The target is the nucleotidyltransferase domain-containing protein from Bacteria.

Target, numbered sequentially from 1: MDKRTILNIAQKYINIVSEKYIIEKAFLFGSFAKRKEKKHSDIDIAIVLMNISDFFKVQLDLMKLRRRVDLRIEPHLFSIEDFNETNPLASKIMKTGVELKIKSTTAQQSA

Starting nanobody and first reference, numbered the same way: QVQLVESGGGLVQPGRSLRLSCAASGYTISLFDQAWYRQAPGKQRELVASILRSGDTVYADSVKGRFTISRDNGKNTVYLQMNSLKPEDTAVYYCNVFGSPYWGQGTQVTVSS

In silico complex, binder last:
């Protein structure tokens, strides 16, 4: 699966998530190499939300929502407090990931 | 109801090994990304290693090649194998559901001659 197709899948997913959650940032990252290395490919998407009252419920809902797009999507929920340059994984995602477009629908609910 | 309990810390000599365990309850570890952090006295907590749901791992540069994160989904437990320990690895080690505010109480690792 080429990068443009993966990006379109990820963007479609983020558009759906943004109908339900106020997303601060989102990134496509990670596991393209894993597909090239003979594994079922994952579409890893980092999703950064402002406030998360129940992390586990929100993470599970994000996994449920992938059914509307592509089951290869692996959403990774972050709070804004943990998504910064002092976190090596977040820093790597910001440097090497592809930032996804967030719809400007600020009237949607925070997580 | 989510609980993370770290164990396996101790006092060891440089060059030795320790294996840390993180017993998780209240959630299924295979559905979330997991991480080990550490905090040395007077320093901020830092990420040591993470294991994503896919099995992919990420390590801090200071521990690459010496530490290995793993998990046993059947036991709902995450591990950190620490080889070739150095005095600078001395810290309280915490497991964490990656990206979340859920932390264990930590286990002390002291590397000293």
């Amino acid at each position: 699966m080429d990068k443009r197709t993966i990006l379109n899948i990820a963007q479609k997913y983020i558009n759906i998530v943004s109908e339900k959650y106020i997303i601060e940032k989102a990134f496509l990252f990670g596991s393209f190499a894993k597909r090239k290395e003979k594994k079922h490919s994952d579409i890893d998407i980092a999703i950064v939300l402002m406030n998360i009252s129940d992390f586990f419920k929100v993470q599970l809902d994000l996994m449920k929502l992938r059914r509307r797009v592509d089951l290869r999507i692996e959403p990774h929920l972050f709070s804004i407090e943990d998504f910064n340059e002092t976190n090596p994984l977040a820093s790597k995602i910001m440097k090497t990931g592809v930032e996804l477009k967030i719809k400007s629908t600020t009237a949607q609910q925070s997580a | 109801q989510v609980q993370l309990v770290e164990s396996g810390g101790g006092l060891v000599q440089p060059g030795r090994s320790l294996r840390l365990s993180c017993a998780a309850s209240g959630y299924t570890i295979s559905l979330f990304d997991q991480a080990w952090y550490r905090q040395a006295p007077g320093k901020q907590r830092e990420l040591v290693a993470s294991i994503l749901r896919s099995g992919d791992t990420v390590y801090a540069d200071s521990v690459k090649g010496r530490f290995t994160i793993s998990r046993d989904n059947g036991k709902n437990t995450v591990y950190l194998q620490m080889n070739s320990l150095k005095p600078e690895d001395t810290a309280v080690y915490y497991c964490n559901v990656f990206g979340s505010p859920y932390w264990g109480q930590g286990t002390q690792v002291t590397v000293s001659s």

Every structure and every binding outcome below is computed by a model; none has been measured.

### Mutant 1

The mutant with L to F at position 31 and F to S at position 32, both in CDR1, has predicted binding that underperforms the reference, which stays. In the reference, binder F32 packs against target F55, F56, Q59 and L60, while L31 lightly meets Q59, L60 and M63. Now S32 only grazes F56 and F31 only grazes Q59. A likely reason is that small, polar serine fills a greasy, aromatic patch poorly, though the two mutations are not separated.

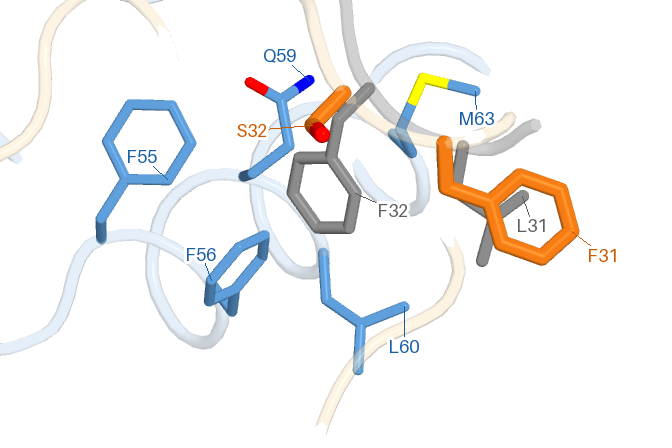
L to F at position 31 and F to S at position 32, old side chains gray and new ones orange, with target F55, F56, Q59, L60 and M63 in blue. Each close-up shows one of several predicted models, with close polar atoms joined by dashes; only those that persist from model to model count as bonds in the text.

### Mutant 2

On this prediction, S to R at position 50 with L to V at position 52, both in CDR2, would make binding weaker, and the reference is kept. L52 packs on target F29 and H76; V52 finds no lasting partner, and R50 merely brushes H76. The whole binder shifts. D33 loses its H-bond to H76, R53 its H-bond to the backbone of P75, and framework L47 its packing on P88. Binder Y37 and R45 now pack on P88 and R53 on M63, which apparently does not compensate.

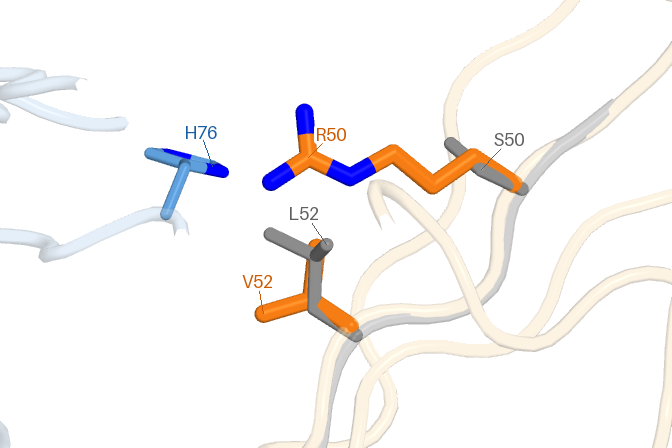
S to R at position 50 and L to V at position 52, with the old binder laid onto the new pose and target H76 drawn.

### Mutant 3

Mutant: L to T at position 52, G to Q at position 55, G to L at position 99; predicted classification: affinity-reducing, by a wide margin. The reference is unchanged. L52 packs on target F29 and H76, G55 touches nothing steadily, and CDR3 residue G99 sits lightly against F55, L77, S79 and D82. The model cannot place this mutant reliably, so its new contacts are unknown. Threonine is smaller and more polar than leucine, which may suit the F29 side of the site less well.

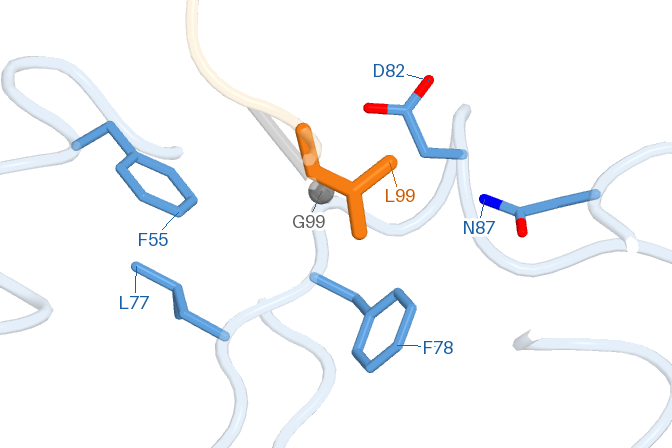
G to L at position 99, with target F55, L77, F78, D82 and N87 drawn.

### Mutant 4

The mutant with S to H at position 54, G to N at position 99 and S to M at position 100 has predicted binding below that of the reference, which stands. Before the change, S54 in CDR2 lightly touches target D42, G99 lies close to F55, L77, S79 and D82, and S100 packs on F55. With no trustworthy pose for the mutant, the contacts do not explain the loss or show which mutation causes it.

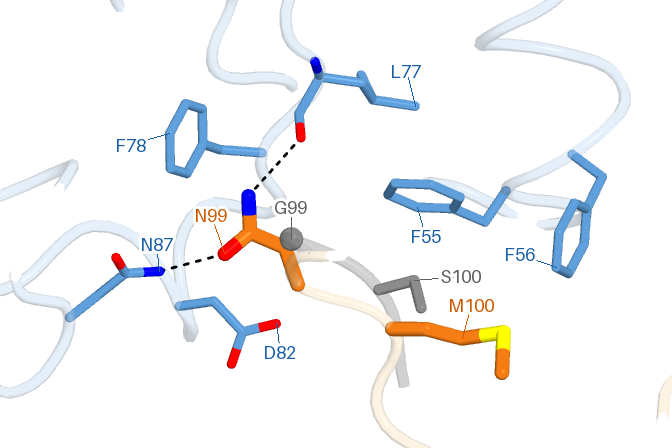
G to N at position 99 and S to M at position 100, with target F55, F56, L77, F78, D82 and N87 drawn.

### Mutant 5

On this prediction, L to V at position 31 with G to S at position 55 would make binding no different, and the reference is retained. L31 lightly touches target Q59, L60 and M63, whereas V31 packs on L60 alone. Position 55 has no steady target contact before or after. One greasy side chain replaces another at the edge of the site, which may be why little changes.

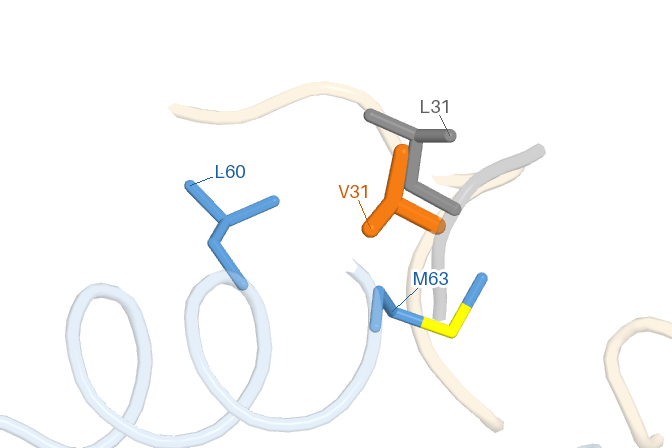
L to V at position 31, with target L60 and M63 drawn.

### Mutant 6

Mutant: L to S at position 31, D to S at position 33; predicted classification: affinity-reducing. The reference remains. D33 in CDR1 H-bonds to target H76 and packs on it; S33 does neither, and S31 loses the light contacts of L31. R53 drops its H-bond to the backbone of P75, packs on M63 and comes near R66, a like charge. Serine is shorter than aspartate and uncharged, a plausible reason that H76 is left without its partner.

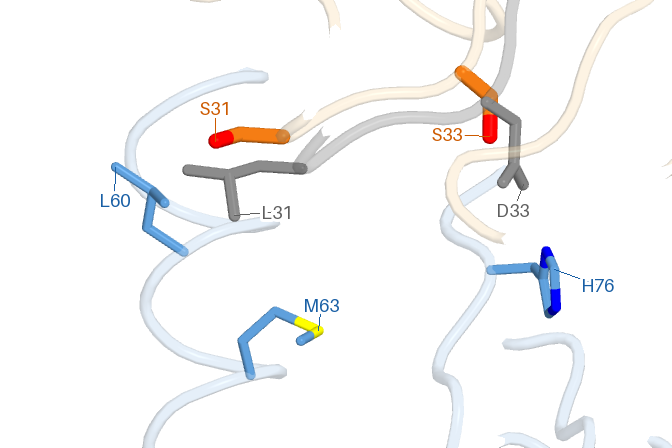
L to S at position 31 and D to S at position 33, with target L60, M63 and H76 drawn.

### Mutant 7

The mutant with D to Y at position 56 and V to N at position 97 has predicted binding that outperforms the reference, so both mutations are carried forward. In CDR2, D56 lies near target D44, a like charge; Y56 instead H-bonds to K92. In CDR3, N97 packs on F55 and F56 just as V97 does. Elsewhere, Y37 packs on and H-bonds to D82, and F98 gains a backbone-to-backbone H-bond with S79 while leaving N87. Removing the negative charge near D44 may help, but the mutations are not tested apart.

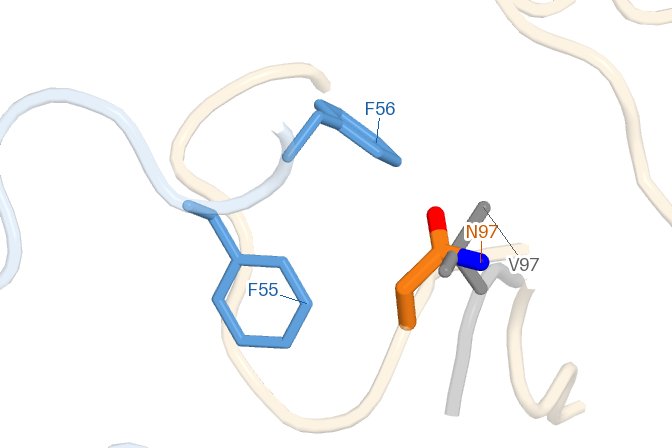
V to N at position 97, with target F55 and F56 drawn.

### Mutant 8

On this prediction, Y to I at position 56, F to M at position 98 and G to S at position 99 would make binding stronger, and the mutant becomes the reference. I56 gives up the H-bond to target K92 and only grazes D44. M98 keeps its packing on L89 but loses F78 and the backbone H-bond with S79. S99 packs on F55, F78 and S79, and H-bonds to D82 and to the backbone of S79. Y37 lets go of D82, and R53 loses the P75 backbone and nears R66. Small, polar serine seems suited to this mixed pocket, though its share of the gain is not isolated.

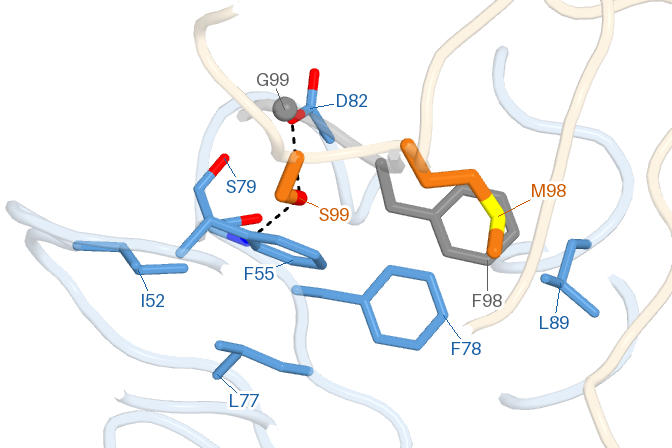
F to M at position 98 and G to S at position 99, with target I52, F55, L77, F78, S79, D82 and L89 drawn.

### Mutant 9

Mutant: L to A at position 52, Y to F at position 59; predicted classification: affinity-reducing, by a large step. The reference holds. A52 loses the packing of L52 on target F29 and H76, and F59 loses a faint touch on P88. The pose shifts: D33 leaves H76 and L47 leaves P88, while Y37 packs on P88, P101 packs on F55 and S99 H-bonds to the backbone of L77. Alanine is probably too small to replace leucine here.

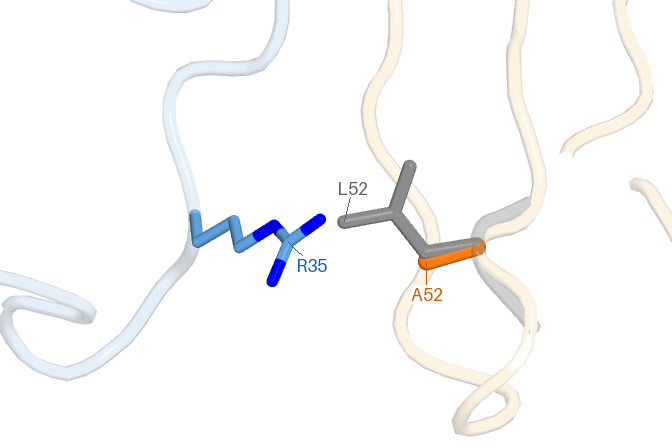
L to A at position 52, with the old binder laid onto the new pose and target R35 drawn.

### Mutant 10

The mutant with R to S at position 53 and S to T at position 100 has predicted binding far below the reference, which stays. R53 in CDR2 forms a salt bridge with target E74 and packs on M63, despite lying near the like charge of R66. S100 packs on F55 and F56. No dependable pose is available for the mutant, but uncharged serine cannot form a salt bridge with E74, a likely part of the loss.

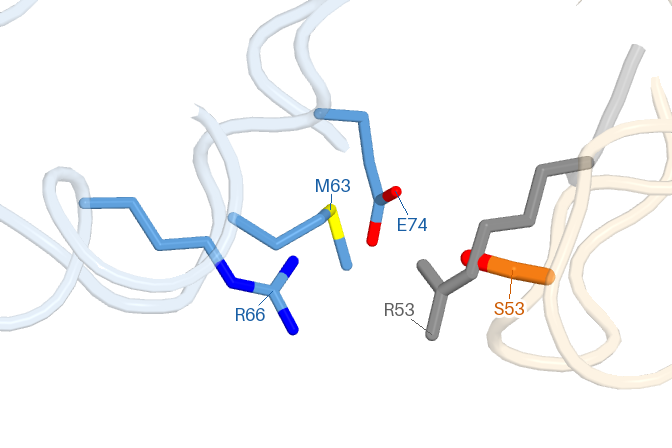
R to S at position 53, with target M63, R66 and E74 drawn.

### Mutant 11

On this prediction, D to Y at position 33, S to I at position 99 and Y to V at position 102 would make binding much weaker, and the reference is kept. In the reference, D33 H-bonds to target H76, S99 H-bonds to D82 and to the S79 backbone, and Y102 packs on F56. The mutant's own contacts cannot be read with confidence. Isoleucine's side chain cannot H-bond, so the S99 partners would probably go unmet.

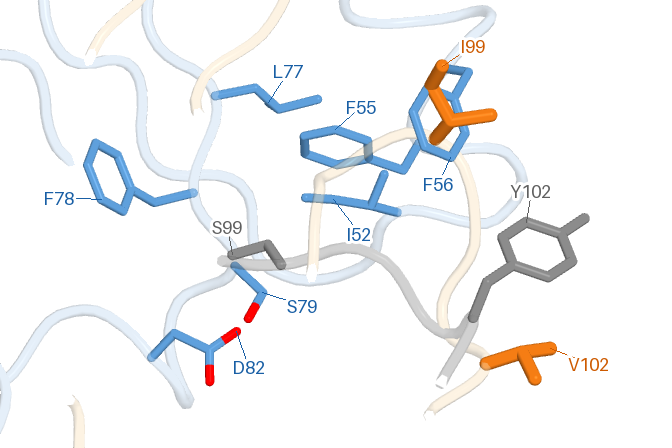
S to I at position 99 and Y to V at position 102, with the variant laid onto the earlier design's pose and target I52, F55, F56, L77, F78, S79 and D82 drawn.

### Mutant 12

Mutant: I to L at position 56, S to Y at position 99, S to D at position 100; predicted classification: strongly affinity-reducing. The reference does not change. I56 only brushes target D44, S99 is held by F55, F78, S79 and D82, and S100 packs on F55 and F56. The replacements have no reliable placement. A charged aspartate facing two phenylalanines is a plausible problem, but the mutations come together.

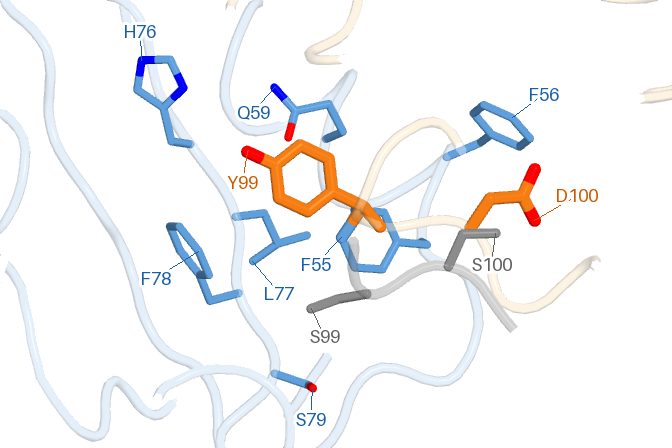
S to Y at position 99 and S to D at position 100, with target F55, F56, Q59, H76, L77, F78 and S79 drawn.

### Mutant 13

The mutant with F to L at position 32, D to N at position 33 and S to H at position 99 has predicted binding that falls far short of the reference, which remains. F32 packs on target F56, Q59 and L60, D33 pairs with H76, and S99 bonds to D82 and the S79 backbone. The model settles on no clear pose. Histidine is much bulkier than serine and may not fit the same space; leucine also lacks the aromatic ring of F32.

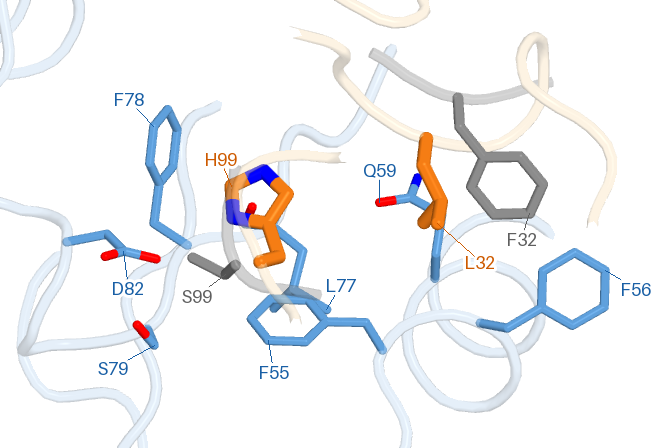
F to L at position 32 and S to H at position 99, with target F55, F56, Q59, L77, F78, S79 and D82 drawn.

### Mutant 14

On this prediction, S to G at position 50, L to A at position 52 and Y to D at position 59 would make binding far weaker, so the reference stands. L52 packs on target F29 and H76, while S50 and Y59 only skim L89 and P88. The new contacts are uncertain. As the substantial contact is at position 52, the smaller alanine is the likelier weakness, though this is not isolated.

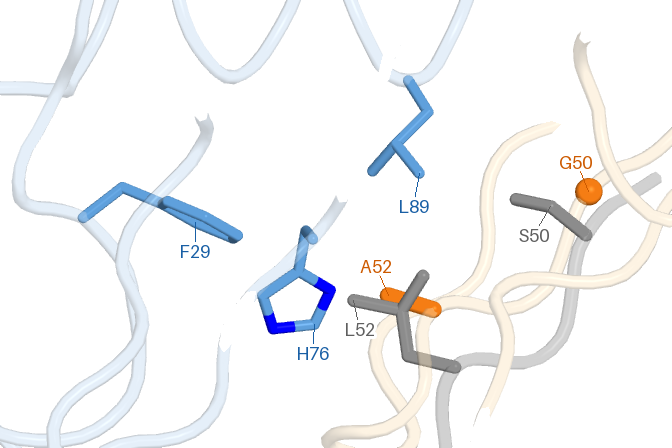
S to G at position 50 and L to A at position 52, with target F29, H76 and L89 drawn.

### Mutant 15

Mutant: F to V at position 32, S to Y at position 100; predicted classification: affinity-reducing, and heavily so. The reference persists. F32 covers target F56, Q59 and L60, and S100 packs on F55 and F56. The mutant's pose is too uncertain to interpret. Valine is greasy but smaller than phenylalanine and not aromatic, so it probably covers less of this patch.

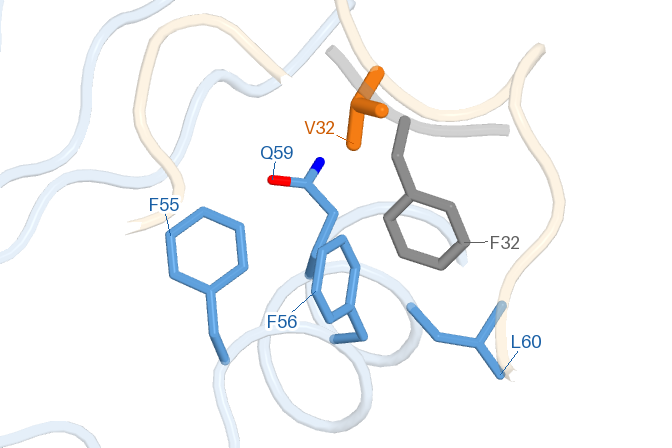
F to V at position 32, with target F55, F56, Q59 and L60 drawn.

### Mutant 16

The mutant with L to D at position 31, I to F at position 56 and S to G at position 99 has predicted binding that underperforms the reference, which is retained. D31 loses a light touch on target L60, and F56 grazes K92 instead of D44. G99 keeps an H-bond to D82 through its backbone, but loses the packing on F55, F78 and S79 and the H-bond to the S79 backbone. D33 also stops packing on H76. Glycine has no side chain to supply what S99 did, a probable contributor.

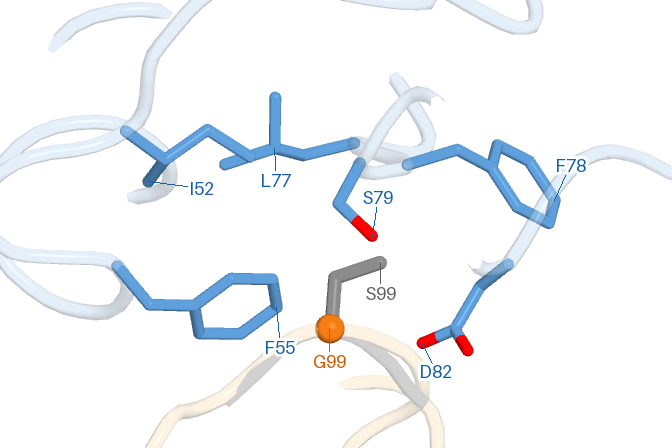
S to G at position 99, with target I52, F55, L77, F78, S79 and D82 drawn.

### Mutant 17

On this prediction, L to Y at position 31 with S to R at position 50 would make binding much weaker, and the reference stays. L31 lightly touches target L60, and S50 lightly touches L89. Neither replacement can be placed confidently. A large, charged arginine may sit poorly beside greasy L89, but the contacts cannot confirm it.

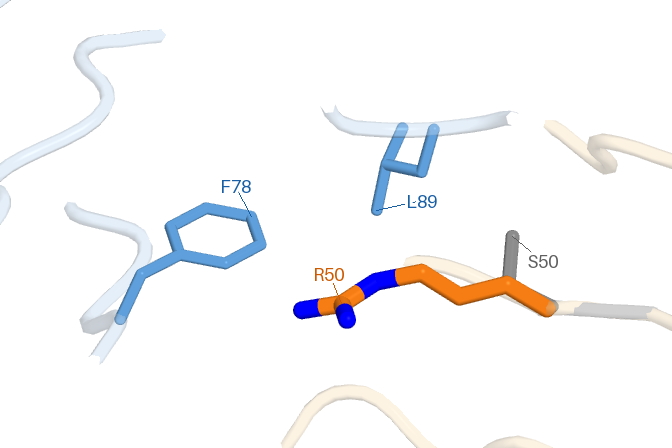
S to R at position 50, with the variant laid onto the earlier design's pose and target F78 and L89 drawn.

### Mutant 18

Mutant: L to I at position 31, F to I at position 32, I to G at position 56; predicted classification: affinity-reducing, by a large margin. The reference is unchanged. I31 packs on target L60, and I32 packs on F55, F56 and Q59 but no longer on L60. G56 reaches nothing. Further away, D33 stops packing on H76, L52 leaves F29 and S99 loses its H-bond to D82. Isoleucine stays greasy but lacks an aromatic ring, which may matter at position 32.

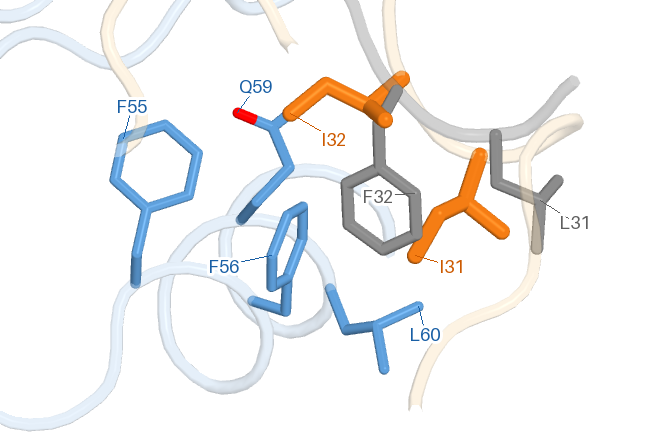
L to I at position 31 and F to I at position 32, with target F55, F56, Q59 and L60 drawn.

### Mutant 19

The mutant with I to V at position 56 and S to D at position 99 has predicted binding far below the reference, which stays. I56 only grazes target D44, while S99 packs on F55, F78 and S79 and H-bonds to D82 and the S79 backbone. The mutant has no firm pose. Aspartate would bring a negative charge towards D82, also negative, and repulsion is a plausible reason for the drop.

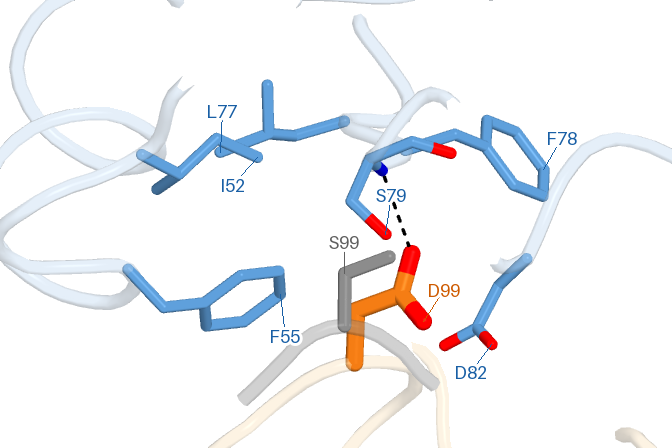
S to D at position 99, with target I52, F55, L77, F78, S79 and D82 drawn.

### Final design

The last reference is mutant 8, which differs from the start by I56, N97, M98 and S99. It is predicted to bind far better than the starting nanobody, with moderate confidence in its interface.

Final nanobody: QVQLVESGGGLVQPGRSLRLSCAASGYTISLFDQAWYRQAPGKQRELVASILRSGITVYADSVKGRFTISRDNGKNTVYLQMNSLKPEDTAVYYCNNMSSPYWGQGTQVTVSS

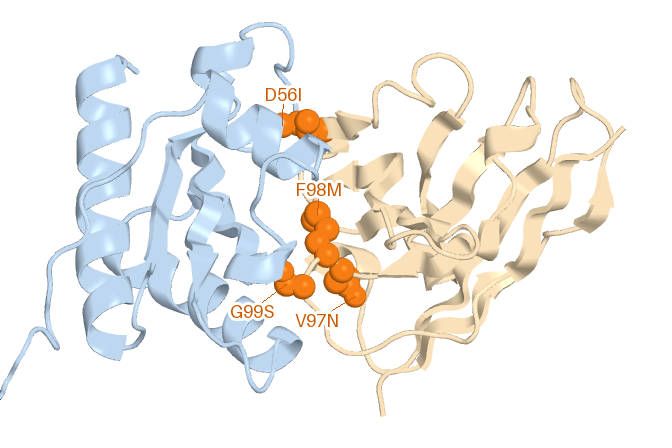
The whole final complex, target pale blue and binder pale orange, with the side chains that differ from the start as orange spheres.

### What this target wants

The predictions favor an aromatic side chain at binder position 32, over target F56, Q59 and L60: S, L, V and I all accompany losses. They favor D33 beside H76, where S, Y and N fare worse, and L52 against F29 and H76, where V, T and A do. R53 is best kept for its salt bridge with E74. All of these replacements came with other mutations, so the evidence is consistent rather than isolated.

In CDR3, position 99 favors small, polar serine, which can meet both D82 and the S79 backbone; greasy, bulky or acidic replacements there accompany losses, as does a return to glycine. S100 is best left alone beside F55 and F56, since M, T, D and Y all appear in weaker mutants. N97 and M98 arrive with gains, but their own shares are unknown.

At position 56, the predictions favor losing the negative charge near D44; Y and then I accompany gains, while L, F, G and V appear only in weaker mutants. Position 31 tolerates V, at least alongside S55. Arginine at position 50 is best avoided, as both mutants carrying it are predicted to be weaker.